The starting design was a 126-residue nanobody directed at a DUF3368 domain-containing protein from Cyanophyceae. All structures and outcomes described here were computed, and none was measured in an experiment.

Target sequence: MIDEQLGRQIAIEHNLKITGILGILIEAKRQGFIPLVKPILDDLINIAQFWVNPSLYNRILSIVRES

Starting nanobody: QVQLVESGGGLVQAGGSLRLSCAVSGRTFGIIYNGWFRQAPGKEREFVAGITSFSGRTYVADSAKGRFTISRDNAKNSVYLQMDSLKPEDTALYYCAALALRPRPFTLVLGGAAYWGQGTQVTVSS

Here is the predicted structure of the unmutated complex.
């Protein structure tokens, strides 16, 4: 029970951080500040150890037309 | 916060080279990307080159591929743009830029902040 509640809270907090970061990257590309979202997102996943659901990852790259 | 100061611009003959420098100072924590942009009179500002903070992966605009190289020296907190085989159409005001992720007070959401330098003029004569 406690472990399940702690796990849920951690996932909610992580999802809020991921959603915020993805929005920042999408907007930065829209404004022409970065040319590509994928390299930065991959750095966050592979080096900064952010976890992103594979279907969300693919959807974000489709939205920014980098799939 | 973050200060970006460009240097190394000037007048150069077509076919020549210049190296632009961007000194990065202040609260540099959270910078995830640095870029070089340029703006010629009467034109929109355009991307030239970028480098990611974690992996150092680089990207160069098609108009500059094979001629411009972006690099970073973490020990000097500096980002560089080596410009070779310069053409008159490269004449522009060149800006250094940084994208940082910042914690927002009283929330779990990260904010984004973009920082720009003042620009350094590059003029390529034919």
């Amino acid at each position: 029970m406690i472990d399940e509640q702690l796990g849920r809270q951690i996932a909610i907090e992580h999802n809020l951080k991921i959603t915020g970061i993805l929005g920042i990257l999408i907007e930065a590309k829209r404004q022409g500040f970065i040319p590509l979202v994928k390299p930065i997102l991959d750095d966050l996943i592979n080096i900064a150890q952010f976890w992103v659901n594979p279907s969300l990852y693919n959807r974000i790259l489709s939205i920014v037309r980098e799939s | 916060q973050v200060q970006l100061v460009e240097s190394g611009g000037g007048l150069v003959q077509a076919g020549g080279s210049l190296r632009l420098s961007c000194a990065v100072s202040g609260r540099t924590f959270g910078i995830i990307y640095n870029g070089w942009f340029r703006q010629a009179p009467g034109k929109e500002r355009e991307f030239v080159a970028g480098i990611t903070s974690f992996s150092g992966r680089t990207y160069v605009a098609d108009s500059a591929k094979g001629r411009f190289t972006i690099s970073r020296d973490n020990a000097k907190n500096s980002v560089y743009l080596q410009m070779d085989s310069l053409k008159p159409e490269d004449t522009a005001l060149y800006y250094c830029a940084a994208l940082a992720l910042r914690p927002r007070p009283f929330t779990l959401v990260l904010g984004g902040a973009a920082y720009w330098g003042q620009g350094t003029q590059v003029t390529v004569s034919s």

Residues are numbered sequentially along each chain, without an antibody numbering scheme. The nanobody gathered F37, A97, L99, A114 and W116 around F33 in a target loop, while its Y33, F47 and Y59 covered the target stretch from I34 to I40. In CDR2, T52 and S55 hydrogen-bonded to target D43, and F54 lay against target D43 and I47. The CDR3 leucines L101, L108 and L110 reached helical target residues between E13 and I24. Each step mutated the best design so far, called the parent sequence.

The first step was T52S/G112P. T52 had hydrogen-bonded to target D43, and G112 in CDR3 had grazed target I24. Swapped into the parent sequence, the pair was predicted to impair binding severely and was dropped. No reliable pose emerged, so there were no new contacts to read. Proline may have forbidden a backbone shape that glycine allowed, but the two mutations could not be separated.

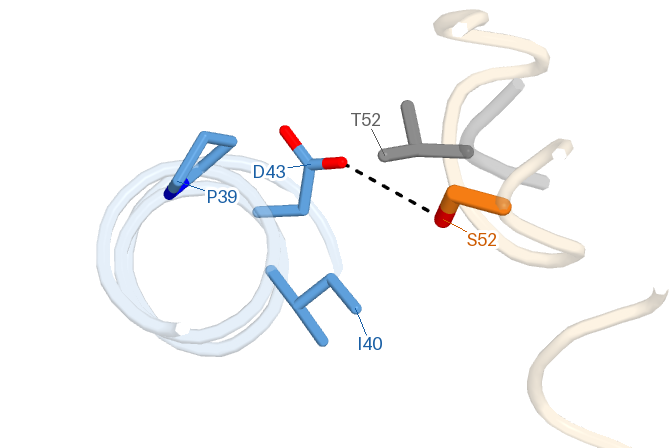
T52S is shown near target P39, I40 and D43, with the old side chain gray, the new one orange and target residues blue. Only one of the repeated predictions is pictured each time, with dashes for its possible hydrogen bonds; only those that persist from model to model count as bonds in the text.

In S55T/L99R, the original serine had hydrogen-bonded to target D43 through both backbone and side chain, and the leucine had rested on target F33. With these mutations introduced, the predicted verdict was a large impairment, and the parent stayed. The variant could not be placed with confidence. A charged arginine in the hydrophobic cluster around target F33 was a plausible cause, though the threonine may have contributed.

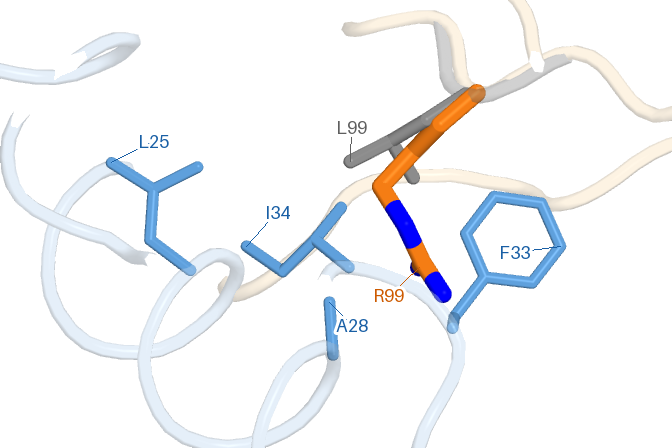
L99R is shown near target L25, A28, F33 and I34, with the variant laid onto the earlier design's pose.

Next came A113S, at a CDR3 position with no steady target contact. Relative to the parent, predicted affinity was raised, and the mutation was carried forward. S113 now met target I24, and L110 gained target A28 and Q31, while L101 let go of target I24 and L108 left target E13 and L16. The small polar side chain seemed to work by resettling CDR3 along the helix.

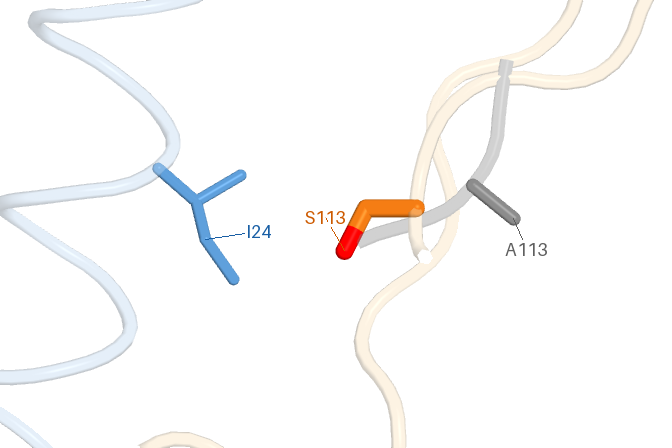
A113S is shown beside target I24.

S55K/P105M replaced the serine bonded to target D43 and a CDR3 proline that brushed target K17, I21 and I24. The computed binding verdict was steady, so neither mutation was kept. K55 lay against target D43 and I47, and M105 against target I21. Binder R57 formed a salt bridge with target D43, but T52 lost its hydrogen bond there and binder I32 lost target I40. Gains and losses may have cancelled.

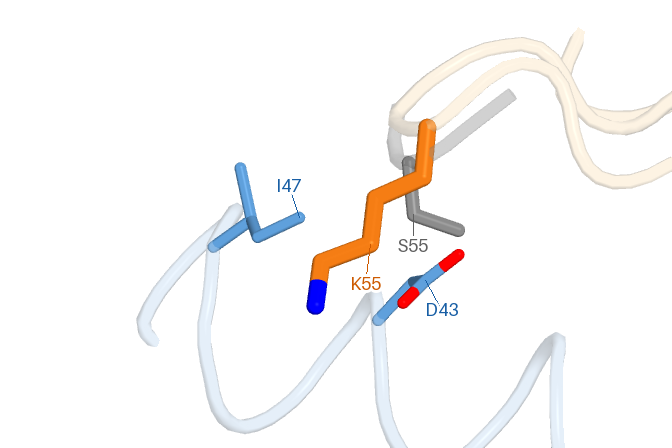
S55K is shown with target D43 and I47.

P105A then shrank the same lightly touching proline. Placed in the parent sequence, it left predicted binding essentially unaltered and was not adopted. The alanine made no lasting contact, suggesting that neither the proline's rigidity nor its glancing contacts mattered much here.

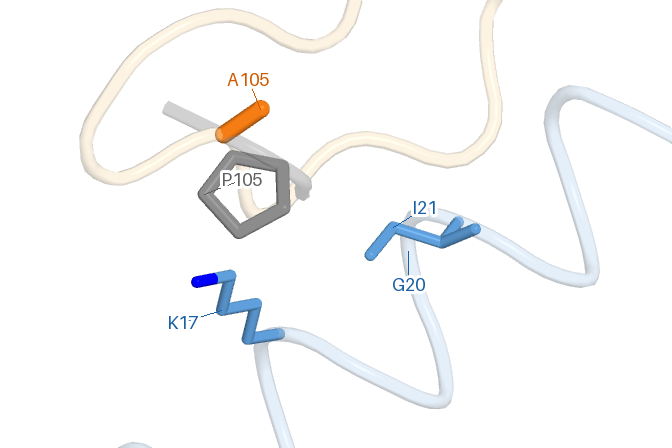
P105A is shown near target K17, G20 and I21.

A114V enlarged a CDR3 alanine that sat against target F33. With valine introduced, the prediction was impairment, and alanine was retained. V114 still touched target F33, but L110 slipped from target A28 and Q31 back to I21, and S113 lost target I24. L101 and L108 regained target I24 and E13, respectively. The branched side chain apparently undid the loop arrangement that had come with A113S.

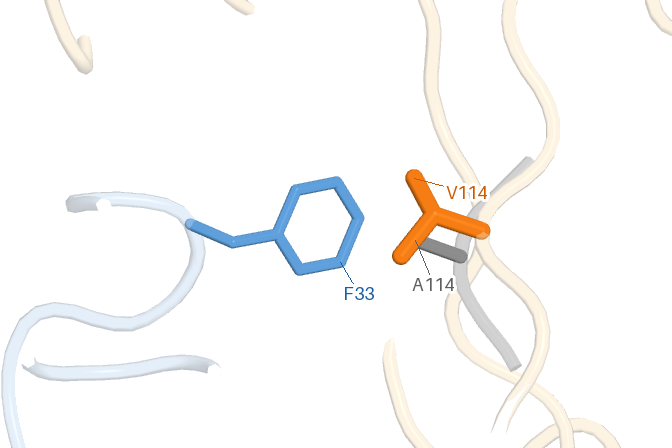
A114V is shown against target F33.

F54V/L110T altered two hydrophobic contacts: F54 had covered target D43, I47 and A48, and L110 had covered target A28, Q31 and F33. Modelled affinity was lowered, and the parent stood. V54 kept target D43 and I47, whereas T110 touched target I21 instead of the leucine's partners, and S113 again lost target I24. Threonine was probably too short and polar to hold that patch, although the valine's share was unknown.

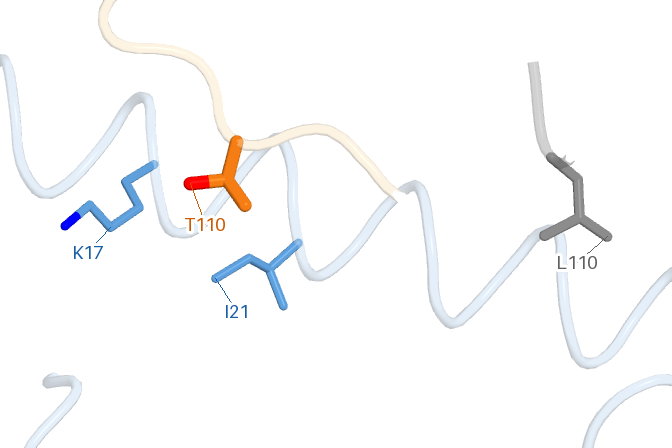
L110T is shown near target K17 and I21, with the old binder laid onto the new pose.

I31T/F54L paired a CDR1 residue lacking steady contacts with the phenylalanine on target D43, I47 and A48. The predicted binding verdict was improved, and both mutations joined the parent sequence. T31 also stayed clear of the target, L54 held target D43 and I47 without A48, and framework F37 picked up target G32. An aromatic ring thus seemed unnecessary at position 54, but the contacts did not reveal which mutation helped.

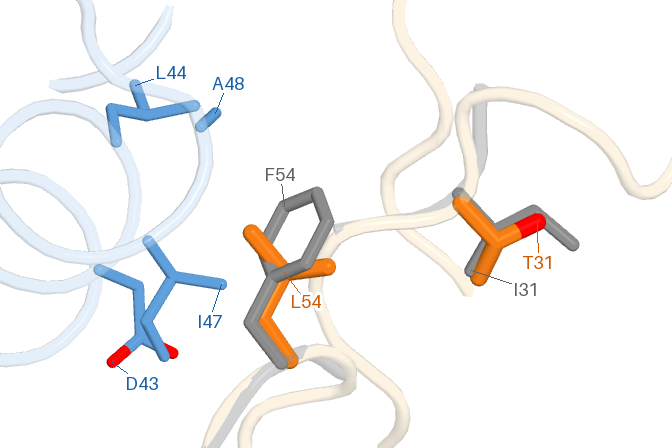
F54L and I31T are shown with target D43, L44, I47 and A48.

L101I/T107D changed a leucine on target I21 and a threonine that skimmed target G20 and I24. Swapped in, the pair was predicted to weaken binding and was set aside. I101 kept target I21 and D107 had no steady partner, but the pose shifted. L110 retreated from target A28 and Q31 to I21, and S113 lost target I24. Isoleucine branches closer to the backbone than leucine, which might have disturbed the loop, although it was not tested alone.

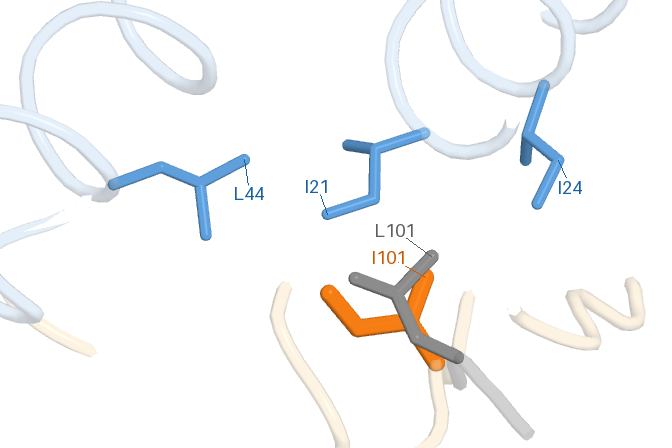
L101I is shown with target I21, I24 and L44.

In I32L/L108V, the CDR1 isoleucine had leaned on target I40, and the CDR3 leucine had only grazed target E27. With both introduced, the forecast for binding was no real change, so the parent remained. L32 kept target I40, and V108 lightly touched target G20 and I24. The T52 hydrogen bond to target D43 disappeared at no evident cost.

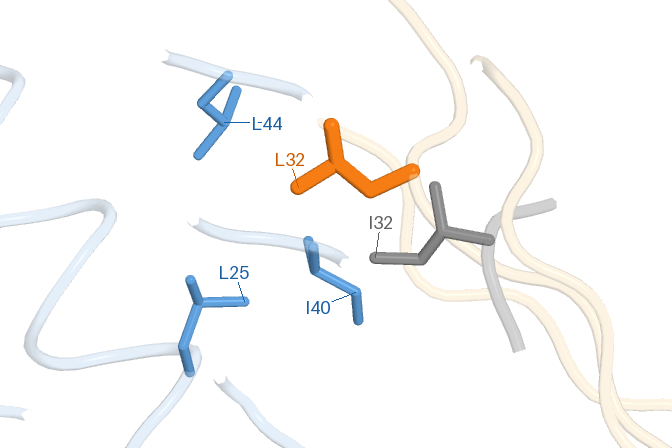
I32L, from the double mutant, is shown with target L25, I40 and L44.

I32L was then tried alone, replacing the same contact with target I40. Predicted affinity was neither raised nor lowered, and I32 stayed. Leucine again preserved the contact while T52 lost its hydrogen bond. Either aliphatic side chain apparently served here, and by comparison L108V had made little difference.

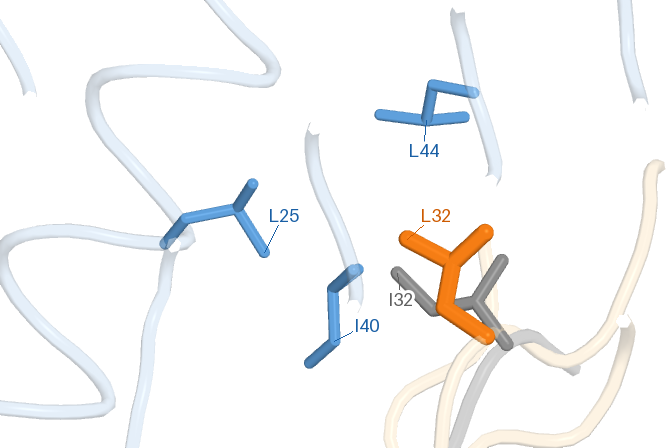
I32L, as a single mutation, is shown with target L25, I40 and L44.

T107D/V109T made two CDR3 positions more polar. T107 had skimmed target G20 and I24, and V109 had no steady contact. The computed verdict was improved binding, and this variant became the parent. D107 made no lasting contact and T109 only brushed target I24, yet L99 gained target I24, and both P105 and L108 gained target K17. The benefit was probably indirect, through a better seated loop. Since T107D had also appeared in a weaker variant, its effect could not be judged apart from its partner.

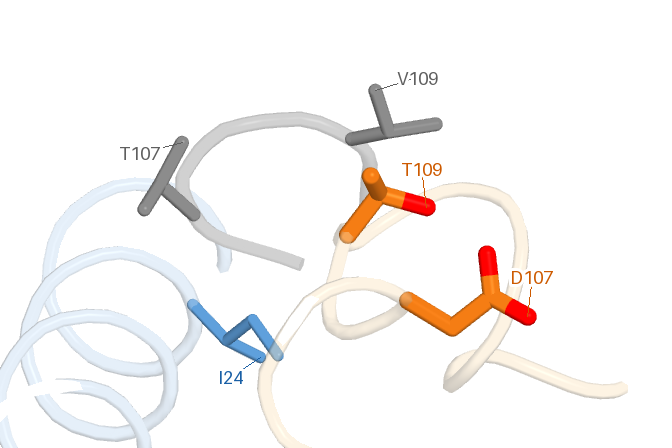
T107D and V109T are shown near target I24, with the old binder laid onto the new pose.

Y33L/A98I replaced the CDR1 tyrosine spanning target I34, P35 and I40, and a CDR3 alanine just touching target F33. In the parent sequence, these mutations were predicted to damage binding heavily and were discarded. No dependable pose was found. Losing the broad aromatic face, crowding the base of CDR3, or both could have been responsible.

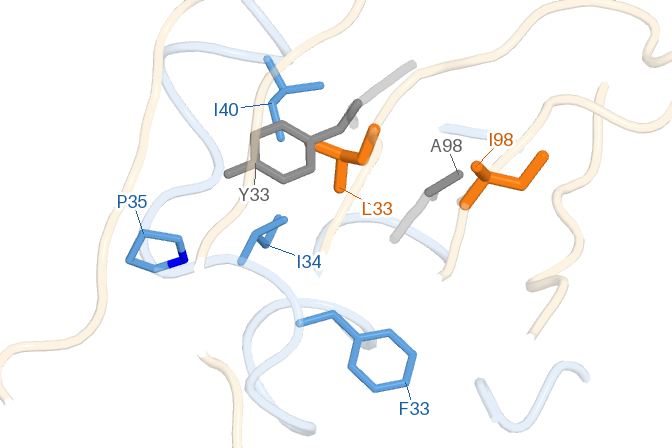
Y33L and A98I are shown with target F33, I34, P35 and I40.

Before P105E/L110F, the proline had rested on target L16 and K17, and the leucine on target E27, A28 and Q31. With the pair introduced, binding was expected to stay about the same, and the parent was kept. E105 merely brushed target K17, despite their opposite charges. F110 held all the leucine's partners and added target F33, so this patch seemed to accept a larger hydrophobic group.

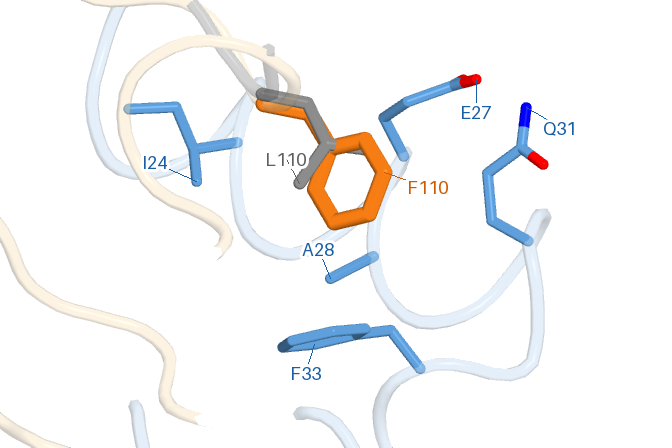
L110F is shown with target I24, E27, A28, Q31 and F33.

L99Y/T109N changed the leucine bridging target I24 and F33 and the threonine at the edge of target I24. Modelled affinity fell sharply, and neither mutation was retained. Y99 added target A28, while N109 had no steady contact. The pose shifted, separating binder F37, A97 and P105 from target G32, F33 and K17, respectively. Tyrosine may have been too bulky for this spot, though the asparagine could also have unsettled the loop.

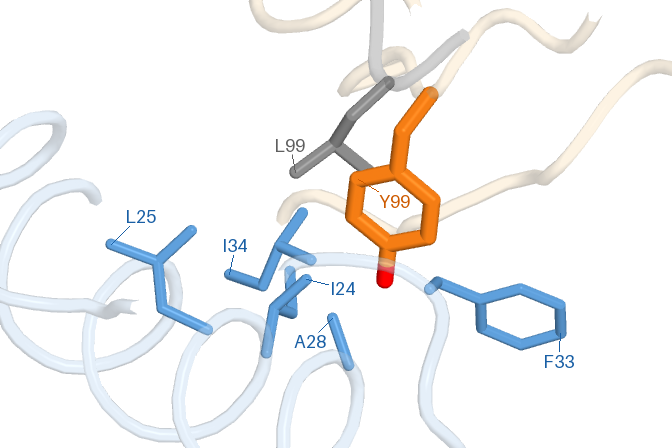
L99Y is shown with target I24, L25, A28, F33 and I34.

L110A trimmed the leucine lying on target E27, A28 and Q31. The predicted binding verdict was much worse, and leucine stayed. A110 had no steady contact, L99 lost target I24, and P105 and L108 lost target K17. Together with the threonine and phenylalanine variants, this suggested that a large hydrophobic side chain here anchored much of CDR3.

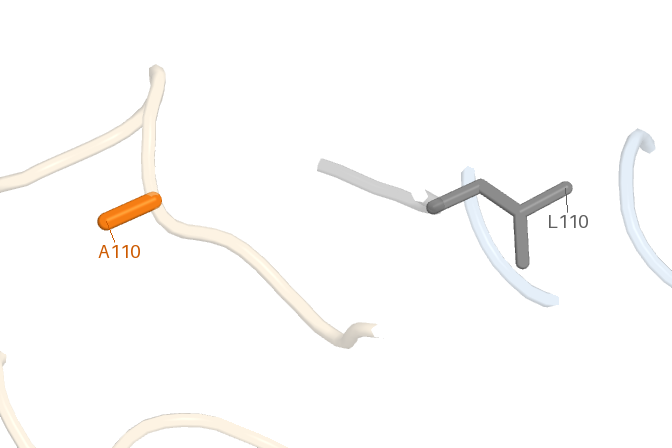
L110A is shown with the old binder laid onto the new pose and no target residue close enough to draw.

S55K was tried by itself, removing the serine's hydrogen bonds to target D43. Swapped into the parent, it was predicted to impair binding greatly and was rejected. K55 lay on target D43 and I47, binder R57 again formed a salt bridge with target D43, and L101 gained target L44. However, T52 lost its hydrogen bond, I32 lost target I40, and F37 lost target G32. The new contacts apparently could not replace the old ones. The earlier neutral result had involved P105M and a different parent, either of which might explain the difference.

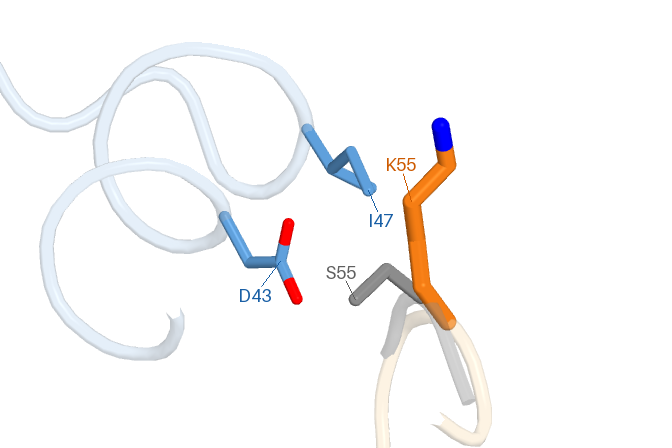
S55K, as a single mutation, is shown with target D43 and I47.

The best design carried I31T/F54L/T107D/V109T/A113S. Its predicted binding was far better than that of the starting nanobody, with moderate confidence in the modelled interface.

Final nanobody: QVQLVESGGGLVQAGGSLRLSCAVSGRTFGTIYNGWFRQAPGKEREFVAGITSLSGRTYVADSAKGRFTISRDNAKNSVYLQMDSLKPEDTALYYCAALALRPRPFDLTLGGSAYWGQGTQVTVSS

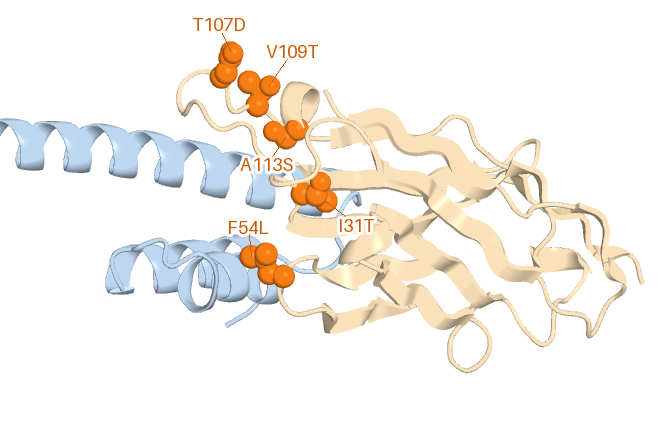
The whole final complex is shown with the target pale blue, the binder pale orange and the side chains that differ from the start as orange spheres.

The predictions favored a binder that enclosed target F33 with F37, A97, L99, A114 and W116, and covered the neighboring target residues through I40 with aromatic Y33, F47 and Y59. Fit appeared to matter more than bulk: alanine was preferred to valine at binder position 114, and variants with arginine or tyrosine at 99, or with Y33L/A98I, fared very poorly. At target D43 the models favored a small hydrogen-bonding serine at binder position 55, with leucine at 54 reaching target I47. Lysine at 55 offered no gain and could be costly.

Along the helix bearing target I24, the predictions favored a large hydrophobic residue at binder position 110, leucine or phenylalanine, against target E27, A28 and Q31, and serine at 113 beside target I24. Polar D107 and T109 were favored as a pair, while positions 32, 105 and 108 tolerated the substitutions tried. The changes to avoid were chiefly those that shrank position 110, pulled it off its patch, or crowded the cluster around target F33.